A leucine on a loop, next to a proline and a serine, offers a binder a greasy knob on our target, uracil-DNA glycosylase from a Terrabacteria group bacterium. This enzyme removes uracil from DNA. Every structure and binding effect we discuss is computed, and none has been measured.

Here is the target: MGAIENDWLEPLKPEFSKPYYRNLYYTVKKAYETGAVYPAAGDIFNAFQFTPLSNVKVVILGQDPYHEPGQAHGLSFSVKPNIQIPPSLVNIYQELHDDLGCSIPNNGYLKKWADQGVLLLNTVLTVQAHRANSHRNIGWEAFTDAAIRVLNDVDRPIVFLLWGRPAQAKKAMLTNPNHLIIESPHPSPLSAYRGFFGSRPFSRANDFLKSHGVEPIDWQIENI

And here is the starting binder, 63 residues long: MTVEEFLNSLTKKELKKFEKNRQMLIDEAYGVDPALVEKLKKMTHKELLEKYPLFFDYSKRYI

In silico complex, binder last:
Amino acid sequence: MGAIENDWLEPLKPEFSKPYYRNLYYTVKKAYETGAVYPAAGDIFNAFQFTPLSNVKVVILGQDPYHEPGQAHGLSFSVKPNIQIPPSLVNIYQELHDDLGCSIPNNGYLKKWADQGVLLLNTVLTVQAHRANSHRNIGWEAFTDAAIRVLNDVDRPIVFLLWGRPAQAKKAMLTNPNHLIIESPHPSPLSAYRGFFGSRPFSRANDFLKSHGVEPIDWQIENI
Amino acid sequence: MTVEEFLNSLTKKELKKFEKNRQMLIDEAYGVDPALVEKLKKMTHKELLEKYPLFFDYSKRYI
């Protein structure tokens, strides 16, 4: 497994000693040893590594990693360079265009957002090849819930984009009055027309950040 | 061009990509609405293109 080497480590370290995490660790380790699992083991914690706790401005929750070869690299909704843009990200880019006038990029590599303080966090951090949700309920949710509770204790302005019912269920843990919660249906083509389109989450996030003296996100992804 | 005209113009390689795109949408259904998985497997190419035009709409790539 990869490592958390920044300011996420101390608040998350207590989780590593809990029985559920021990079971999770061995389950995941066995899965990597006996089959194809994504992302690569060194990429599992990239959301934390690329977006230190002190830098978090916006949180976007995903569900689990993309499960086909070459896609996942540890950031929700993001695919490696030169990989086909997935359906939900196509709709995210369309809303960015309608909301902020962004051009539609030719790739789905979202590291630029992470580098600016967008925490792109899946609630489940591994997946068996070709089997969506195959690592649900093995303990990842308890670990990522701990990360969400750490964020709830941070008194900086932070925006949570809660897309779809599973992400919206996390609202019960989000009680900090310094934070903004923006909810909508999920960006998937299966749900986006029910209110993701027109929700303008990117301008609303930037307006909140600016109104609190925080540098807004440059949401434009460049062509490669 | 009409949906039918577009679909009739697809090469064998393009039809394979269309089916890959169907599978990508099915994969998202497991996390969004699992009840749709079997429906998506059975939808015709015309139904997919009409219902999910942003993802399946090849005409925008040639305008």

That leucine is the target's L190. The binder's second helix runs between it and the target's Q84 to S88 stretch. Mutations are always in the binder, and we compare each candidate with the parent, the best design so far.

We begin with R22K, at a second-helix arginine with no lasting target contact. Predicted binding is weaker. The lysine makes no contact either, but the backbones of the binder's Y30 and G31 lose hydrogen bonds to the target's N133 and Q63, and V32 leaves the target's S188. The effect seems indirect.

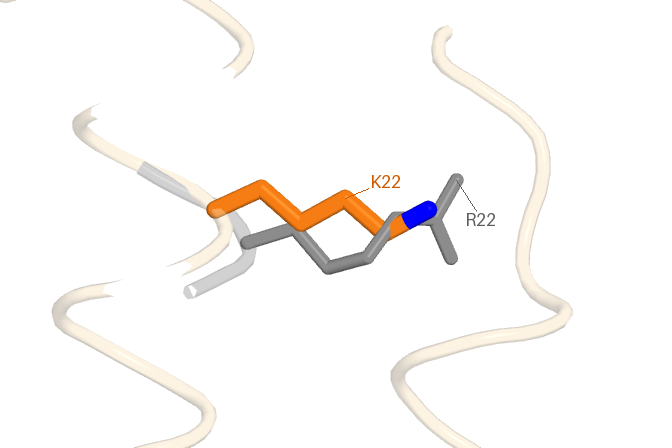
R22K, with no target residue near enough to draw; in these close-ups the old side chain is gray, the new one orange and target residues blue. These views use one predicted model apiece and draw its polar contacts as dashes; only those that persist from model to model count as bonds in the text.

K13E reverses a charge on the same helix, away from the interface. Predicted binding is essentially unchanged. The glutamate also stays clear of the target, which probably explains the indifference.

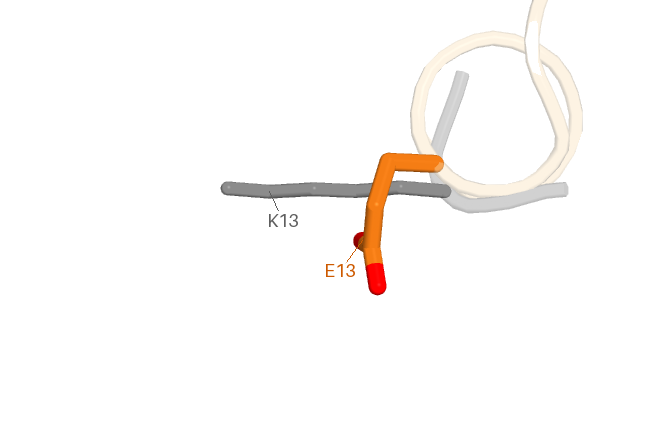
K13E, with no target residue close by.

Now take D27L, L36I and F55Y together. D27 hydrogen-bonds to and rests against the target's H67, near the like-charged E68, while L36 touches L190 and F55 touches P87. The candidate is predicted to bind far more weakly. It has no reliable placement on the target, and we cannot single out a culprit.

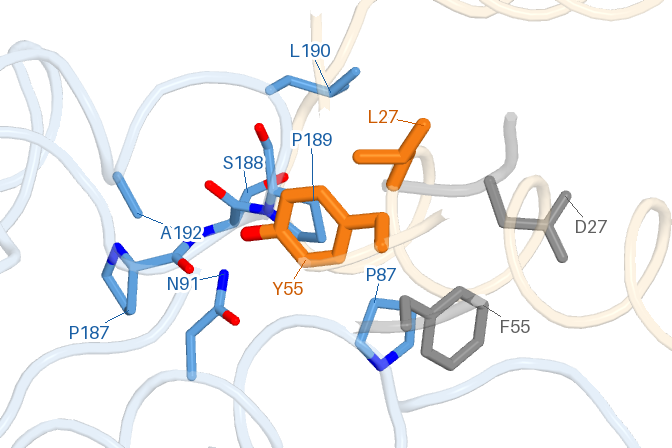
F55Y and D27L overlaid on the parent's pose, with target residues including P87, P189 and L190.

Another candidate combines K20T, D27T and E28L. K20 grazes the target's Q84, and D27 bonds to H67. E28 lies against P87 and S88, hydrogen-bonding to the S88 backbone and to both serines, S88 and S188. The combination is computed to be strongly unfavorable, and its position is uncertain. Leucine cannot supply those hydrogen bonds, a plausible cause, though the other mutations may contribute.

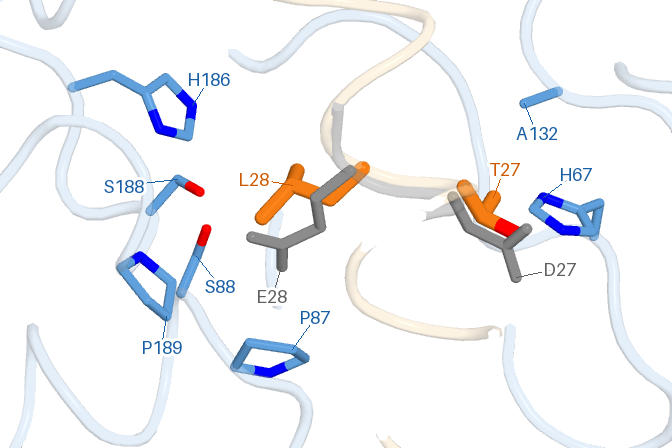
E28L and D27T overlaid on the parent's pose, near the target's H67, S88 and S188.

F55M alone replaces the fifth-helix ring that rests on the target's P87. Predicted binding weakens, and no dependable pose emerges. Aromatic rings stack well against proline, and flexible methionine may be a poor substitute.

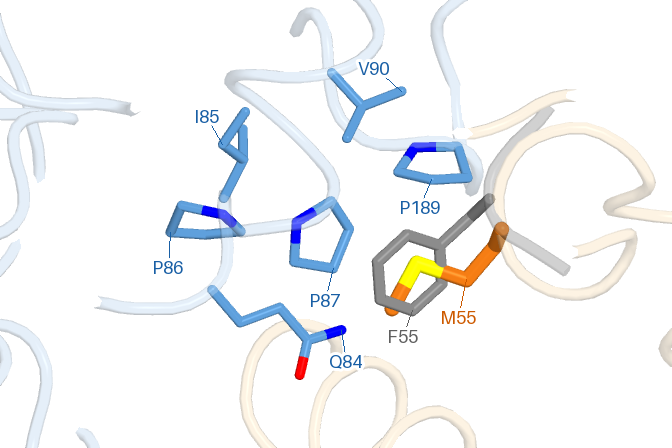
F55M overlaid on the parent's pose, near the target's P86, P87 and V90.

Consider E14K, on the second helix, with A35S and K41R, on the third. None of the old residues holds a target contact. This candidate is predicted to bind more tightly and becomes the parent, so all three mutations carry forward. The new residues make no steady contacts either, and the binder's V32 loses its touch on S188. The interface does not explain the gain.

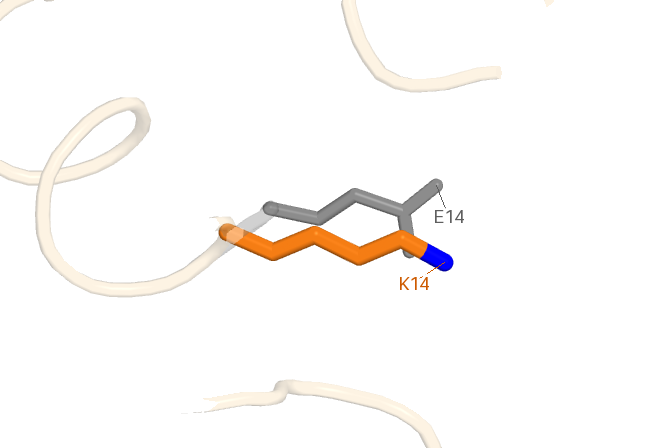
E14K, with no target residue within drawing range.

E38P changes a third-helix glutamate that does not engage the target. Predicted binding is much weaker. Proline adds no contact, but it lacks the backbone hydrogen a helix needs, so it may distort the helix carrying L36 and L40 toward the target's L190.

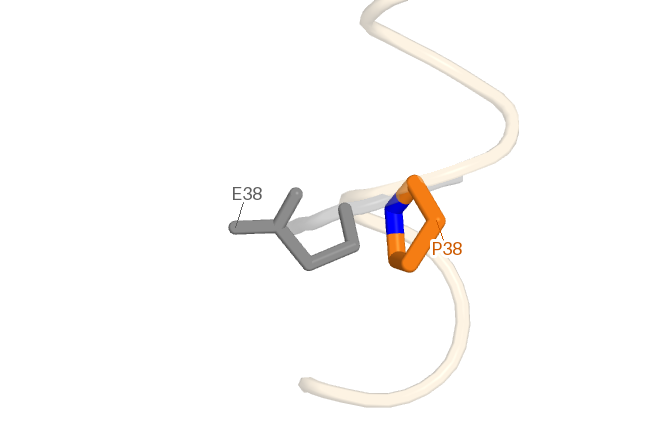
E38P, with no target residue nearby.

N8D in the first helix comes with Y62N and I63V in the tail, all at positions without stable target contacts. The set is computed to be unfavorable. D8 stays free, N62 meets the target's I85 and N106, and V63 brushes I104, N106 and N223. Added contact evidently need not help, and the cause of the loss is unclear.

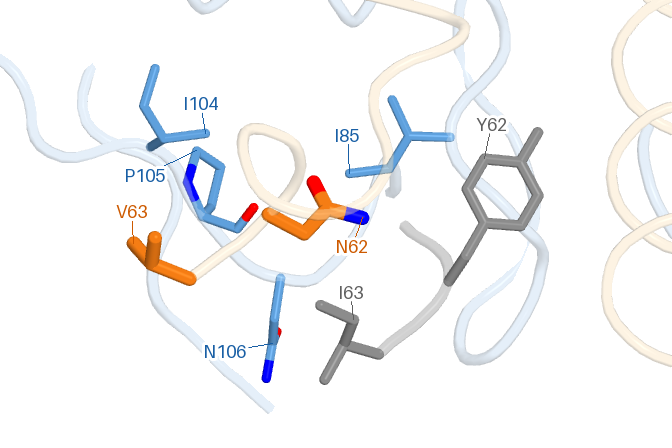
Y62N and I63V, with the parent overlaid on the new pose, beside the target's I85, I104, P105 and N106.

What about A29K, L40M and F55Y? A29 skims the target's L190, L40 presses against it, and F55 sits on P87. The candidate is predicted to bind much more weakly. The binder shifts: K29 and M40 contact L190, but Y55 leaves P87 and only grazes P189. Despite new contacts elsewhere, the binder's L36 loses L190 and Y52 loses P189. Losing the ring on P87 may matter, though the mutations are not separated.

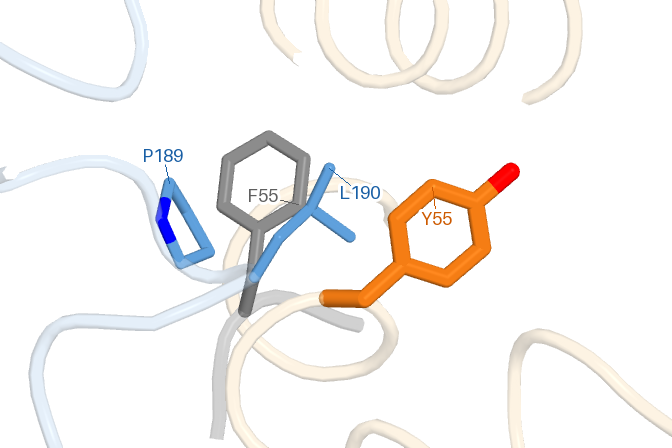
F55Y, with the parent overlaid on the new pose, near the target's P189 and L190.

K20A, L25P and Y52E arrive together. K20 has no steady partner here, whereas L25 and Y52 both cover the target's P189 and L190. Predicted binding falls sharply, with no trustworthy pose. A proline within the main binding helix and a charge facing a hydrophobic patch are both reasonable suspects.

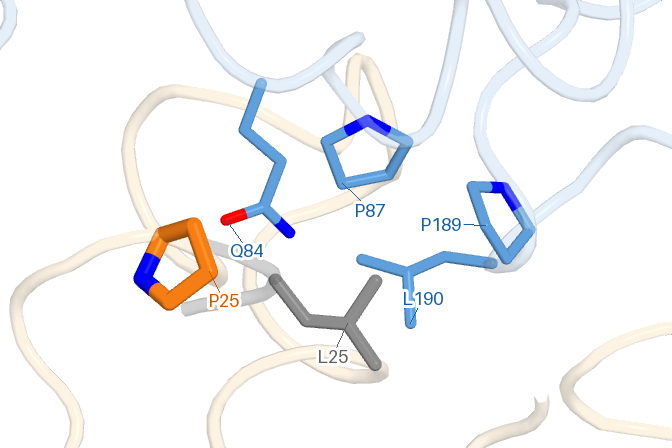
L25P overlaid on the parent's pose, with the target's Q84, P87, P189 and L190.

E28H changes only the glutamate bridging the target's S88 and S188. It is computed to be highly unfavorable. Histidine touches P87, S188 and L190 and still hydrogen-bonds to S188, but lets go of S88. The binder's L25 and L40 also lose L190, and D27 loses its bond to H67. The ring apparently cannot reproduce the carboxylate's hold on S88.

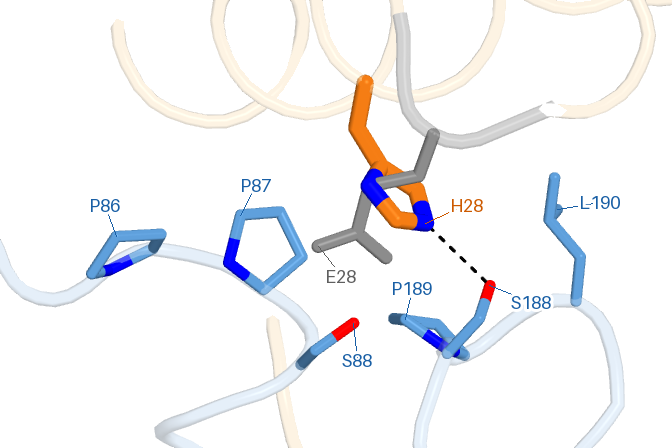
E28H among target residues including P87, S88, S188 and L190.

H45N alters a fourth-helix residue with no persistent target contact. Predicted binding is much stronger, and this becomes the parent. N45 makes no contact itself, but the binder settles differently. K17 gains a hydrogen bond to the target's Q84, D27 trades packing on H67 for A132, and E28 rests against S188, while L36 leaves L190 and Y52 leaves P189. The new seating may account for the gain, though why asparagine produces it is unclear.

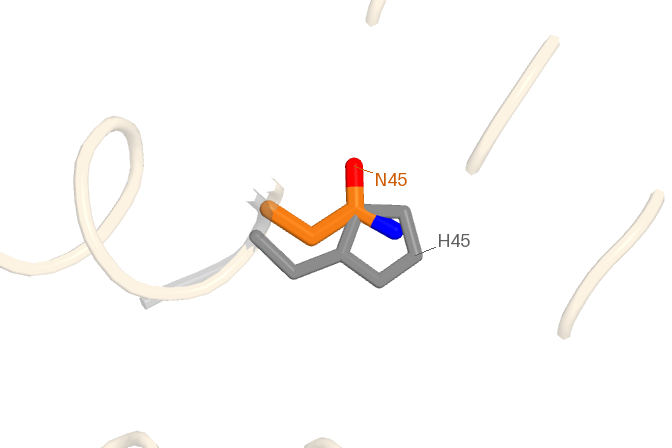
H45N, with the previous parent overlaid on the new pose and no target residue nearby.

L40Y enlarges a third-helix side chain touching the target's L190. Predicted binding stays about level, so the parent stands. Tyrosine keeps that contact, suggesting room for a larger hydrophobic group. Meanwhile the binder's E28 exchanges P87 and S188 for the target's Y66, but holds on to S88.

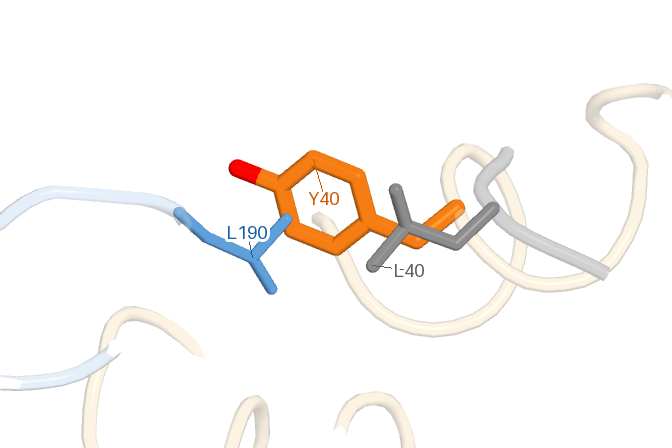
L40Y beside the target's L190.

Now we combine D27S, E28F and Y58F. D27 contacts the target's H67 and A132, and E28 bridges the serines. Y58, on the fifth helix, hydrogen-bonds to Q84 and the I85 backbone while lying on P86, P87 and V90. This candidate is predicted to bind far more weakly. S27 only brushes its partners, F28 sits against Y66, S88 and S188, and F58 retains P87 and V90. All three positions lose their hydrogen bonds, so the likely cost cannot be assigned to one.

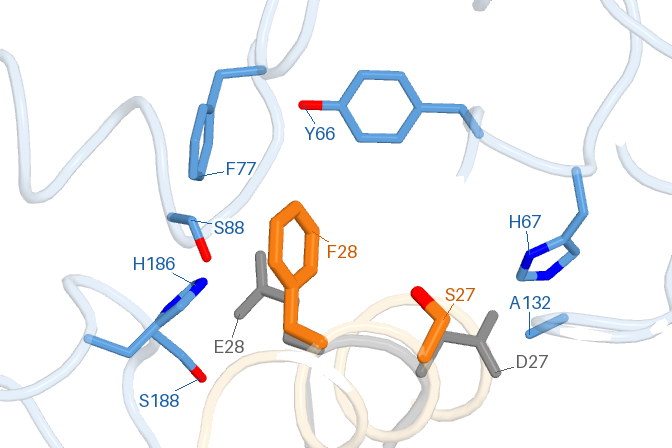
E28F and D27S, with target residues including Y66, H67, S88 and S188.

E28L by itself replaces the serine-bridging glutamate with a hydrocarbon. Predicted binding is much weaker. Leucine touches the target's P87 and S188 but forms no hydrogen bonds. As with histidine, S88 is abandoned, which points to that polar connection as the important one.

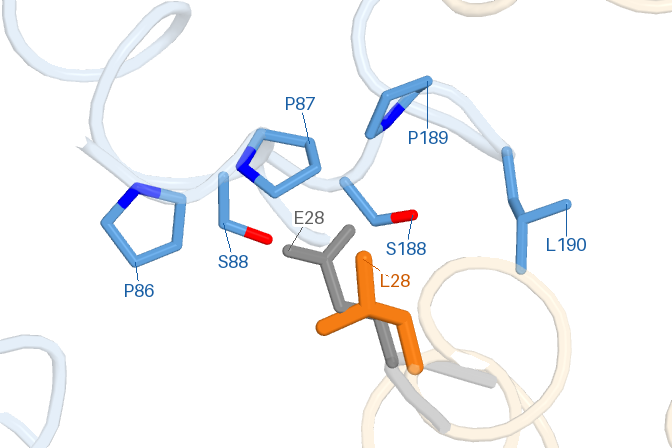
E28L near the target's P87, S88 and S188.

Its neighbor gets D27V, replacing the aspartate that bonds to the target's H67 and touches A132. The computed effect is roughly neutral, and we keep the parent. Valine nestles against Y66 and H67, perhaps compensating for the lost bond. The binder's E28 again swaps S188 for Y66 while keeping S88.

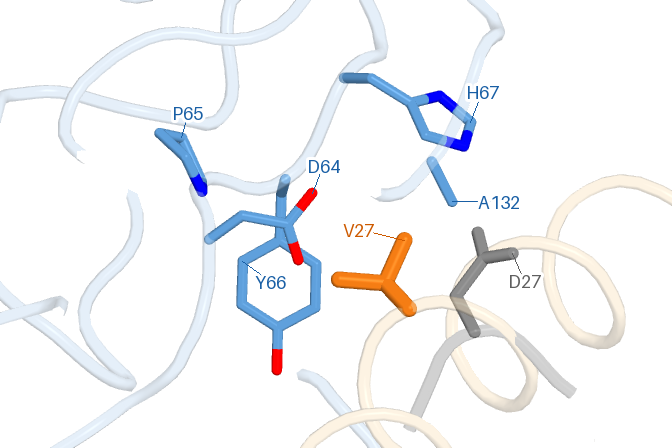
D27V with target residues including Y66, H67 and A132.

G31L comes with Y58L and Y62S. G31 lightly touches the target's Q63, H186 and the W163 to P166 stretch. Y58 grips the Q84 to V90 region, and Y62 now lies on Q84 and V90. The set is computed to be very unfavorable. L31 contacts Q63, but L58 and S62 disengage, and the binder's K17 loses Q84. Both the missing rings and crowding at position 31 could contribute.

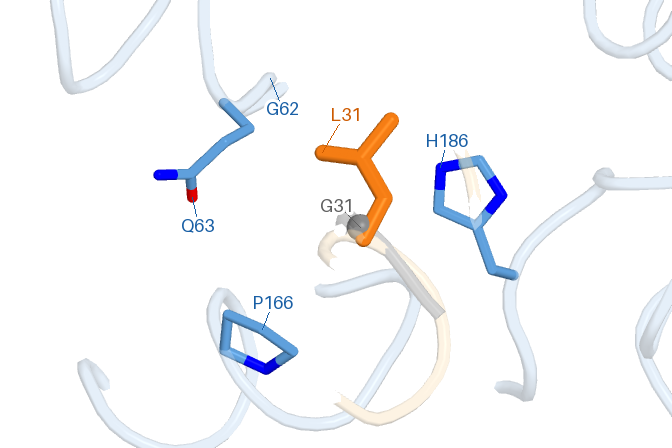
G31L near the target's G62, Q63, P166 and H186.

G31S alone adds a small side chain where glycine skirts the target's Q63, P166 and H186. Predicted binding hardly moves, and the parent stays. Serine rests against H186, so there seems to be room for it, without evident benefit.

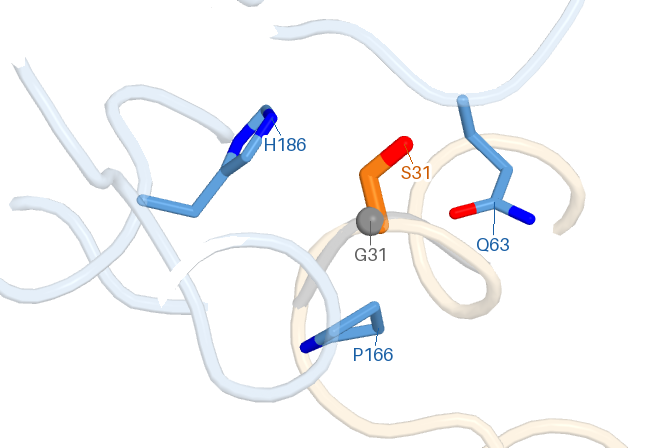
G31S beside the target's Q63, P166 and H186.

The best design overall is the H45N candidate, which also carries E14K, A35S and K41R: MTVEEFLNSLTKKKLKKFEKNRQMLIDEAYGVDPSLVEKLRKMTNKELLEKYPLFFDYSKRYI

It is predicted to bind much more tightly than the starting design, with a confidently modelled interface, although none of its mutated residues steadily touches the target.

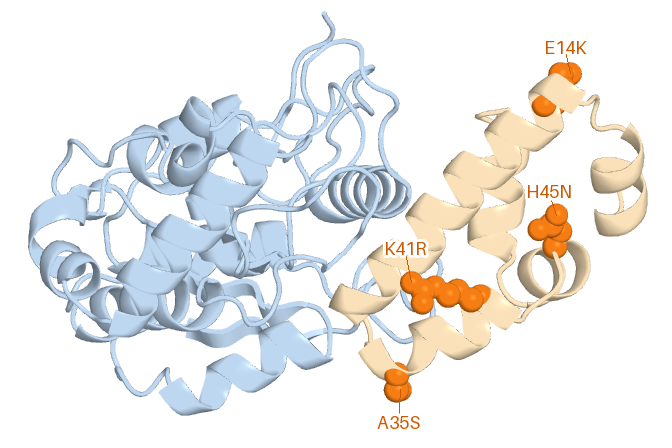
The final complex, with the target pale blue, the binder pale orange and side chains that differ from the start as orange spheres.

So what does this target want? The predictions favor, above all, a glutamate at binder position 28 that hydrogen-bonds to the target's S88, with S188 a more exchangeable partner. They favor hydrophobic cover for the target's P189 and L190, supplied by the binder's L25, V32, L40, Y52 and L54, with tyrosine also accepted at 40.

Along the target's Q84 to V90 stretch, the favored design uses hydrogen bonds from K17, N21 and Y58 and packing from M24, Y58 and Y62, though the tyrosines were only changed alongside other residues. On the other flank, the binder's Y30 rests on A132 and N133, D33 forms a salt bridge with R165, and P34 meets P166. Position 27 accepts aspartate or valine, and position 31 glycine or serine.

The predictions argue against histidine or hydrophobic residues at 28, prolines within the binding helices, and replacing F55, which touched the target's P87 in the earlier pose. They also favor care outside the interface: keep R22 and N45, since positions that make no contact can still change how the binder sits.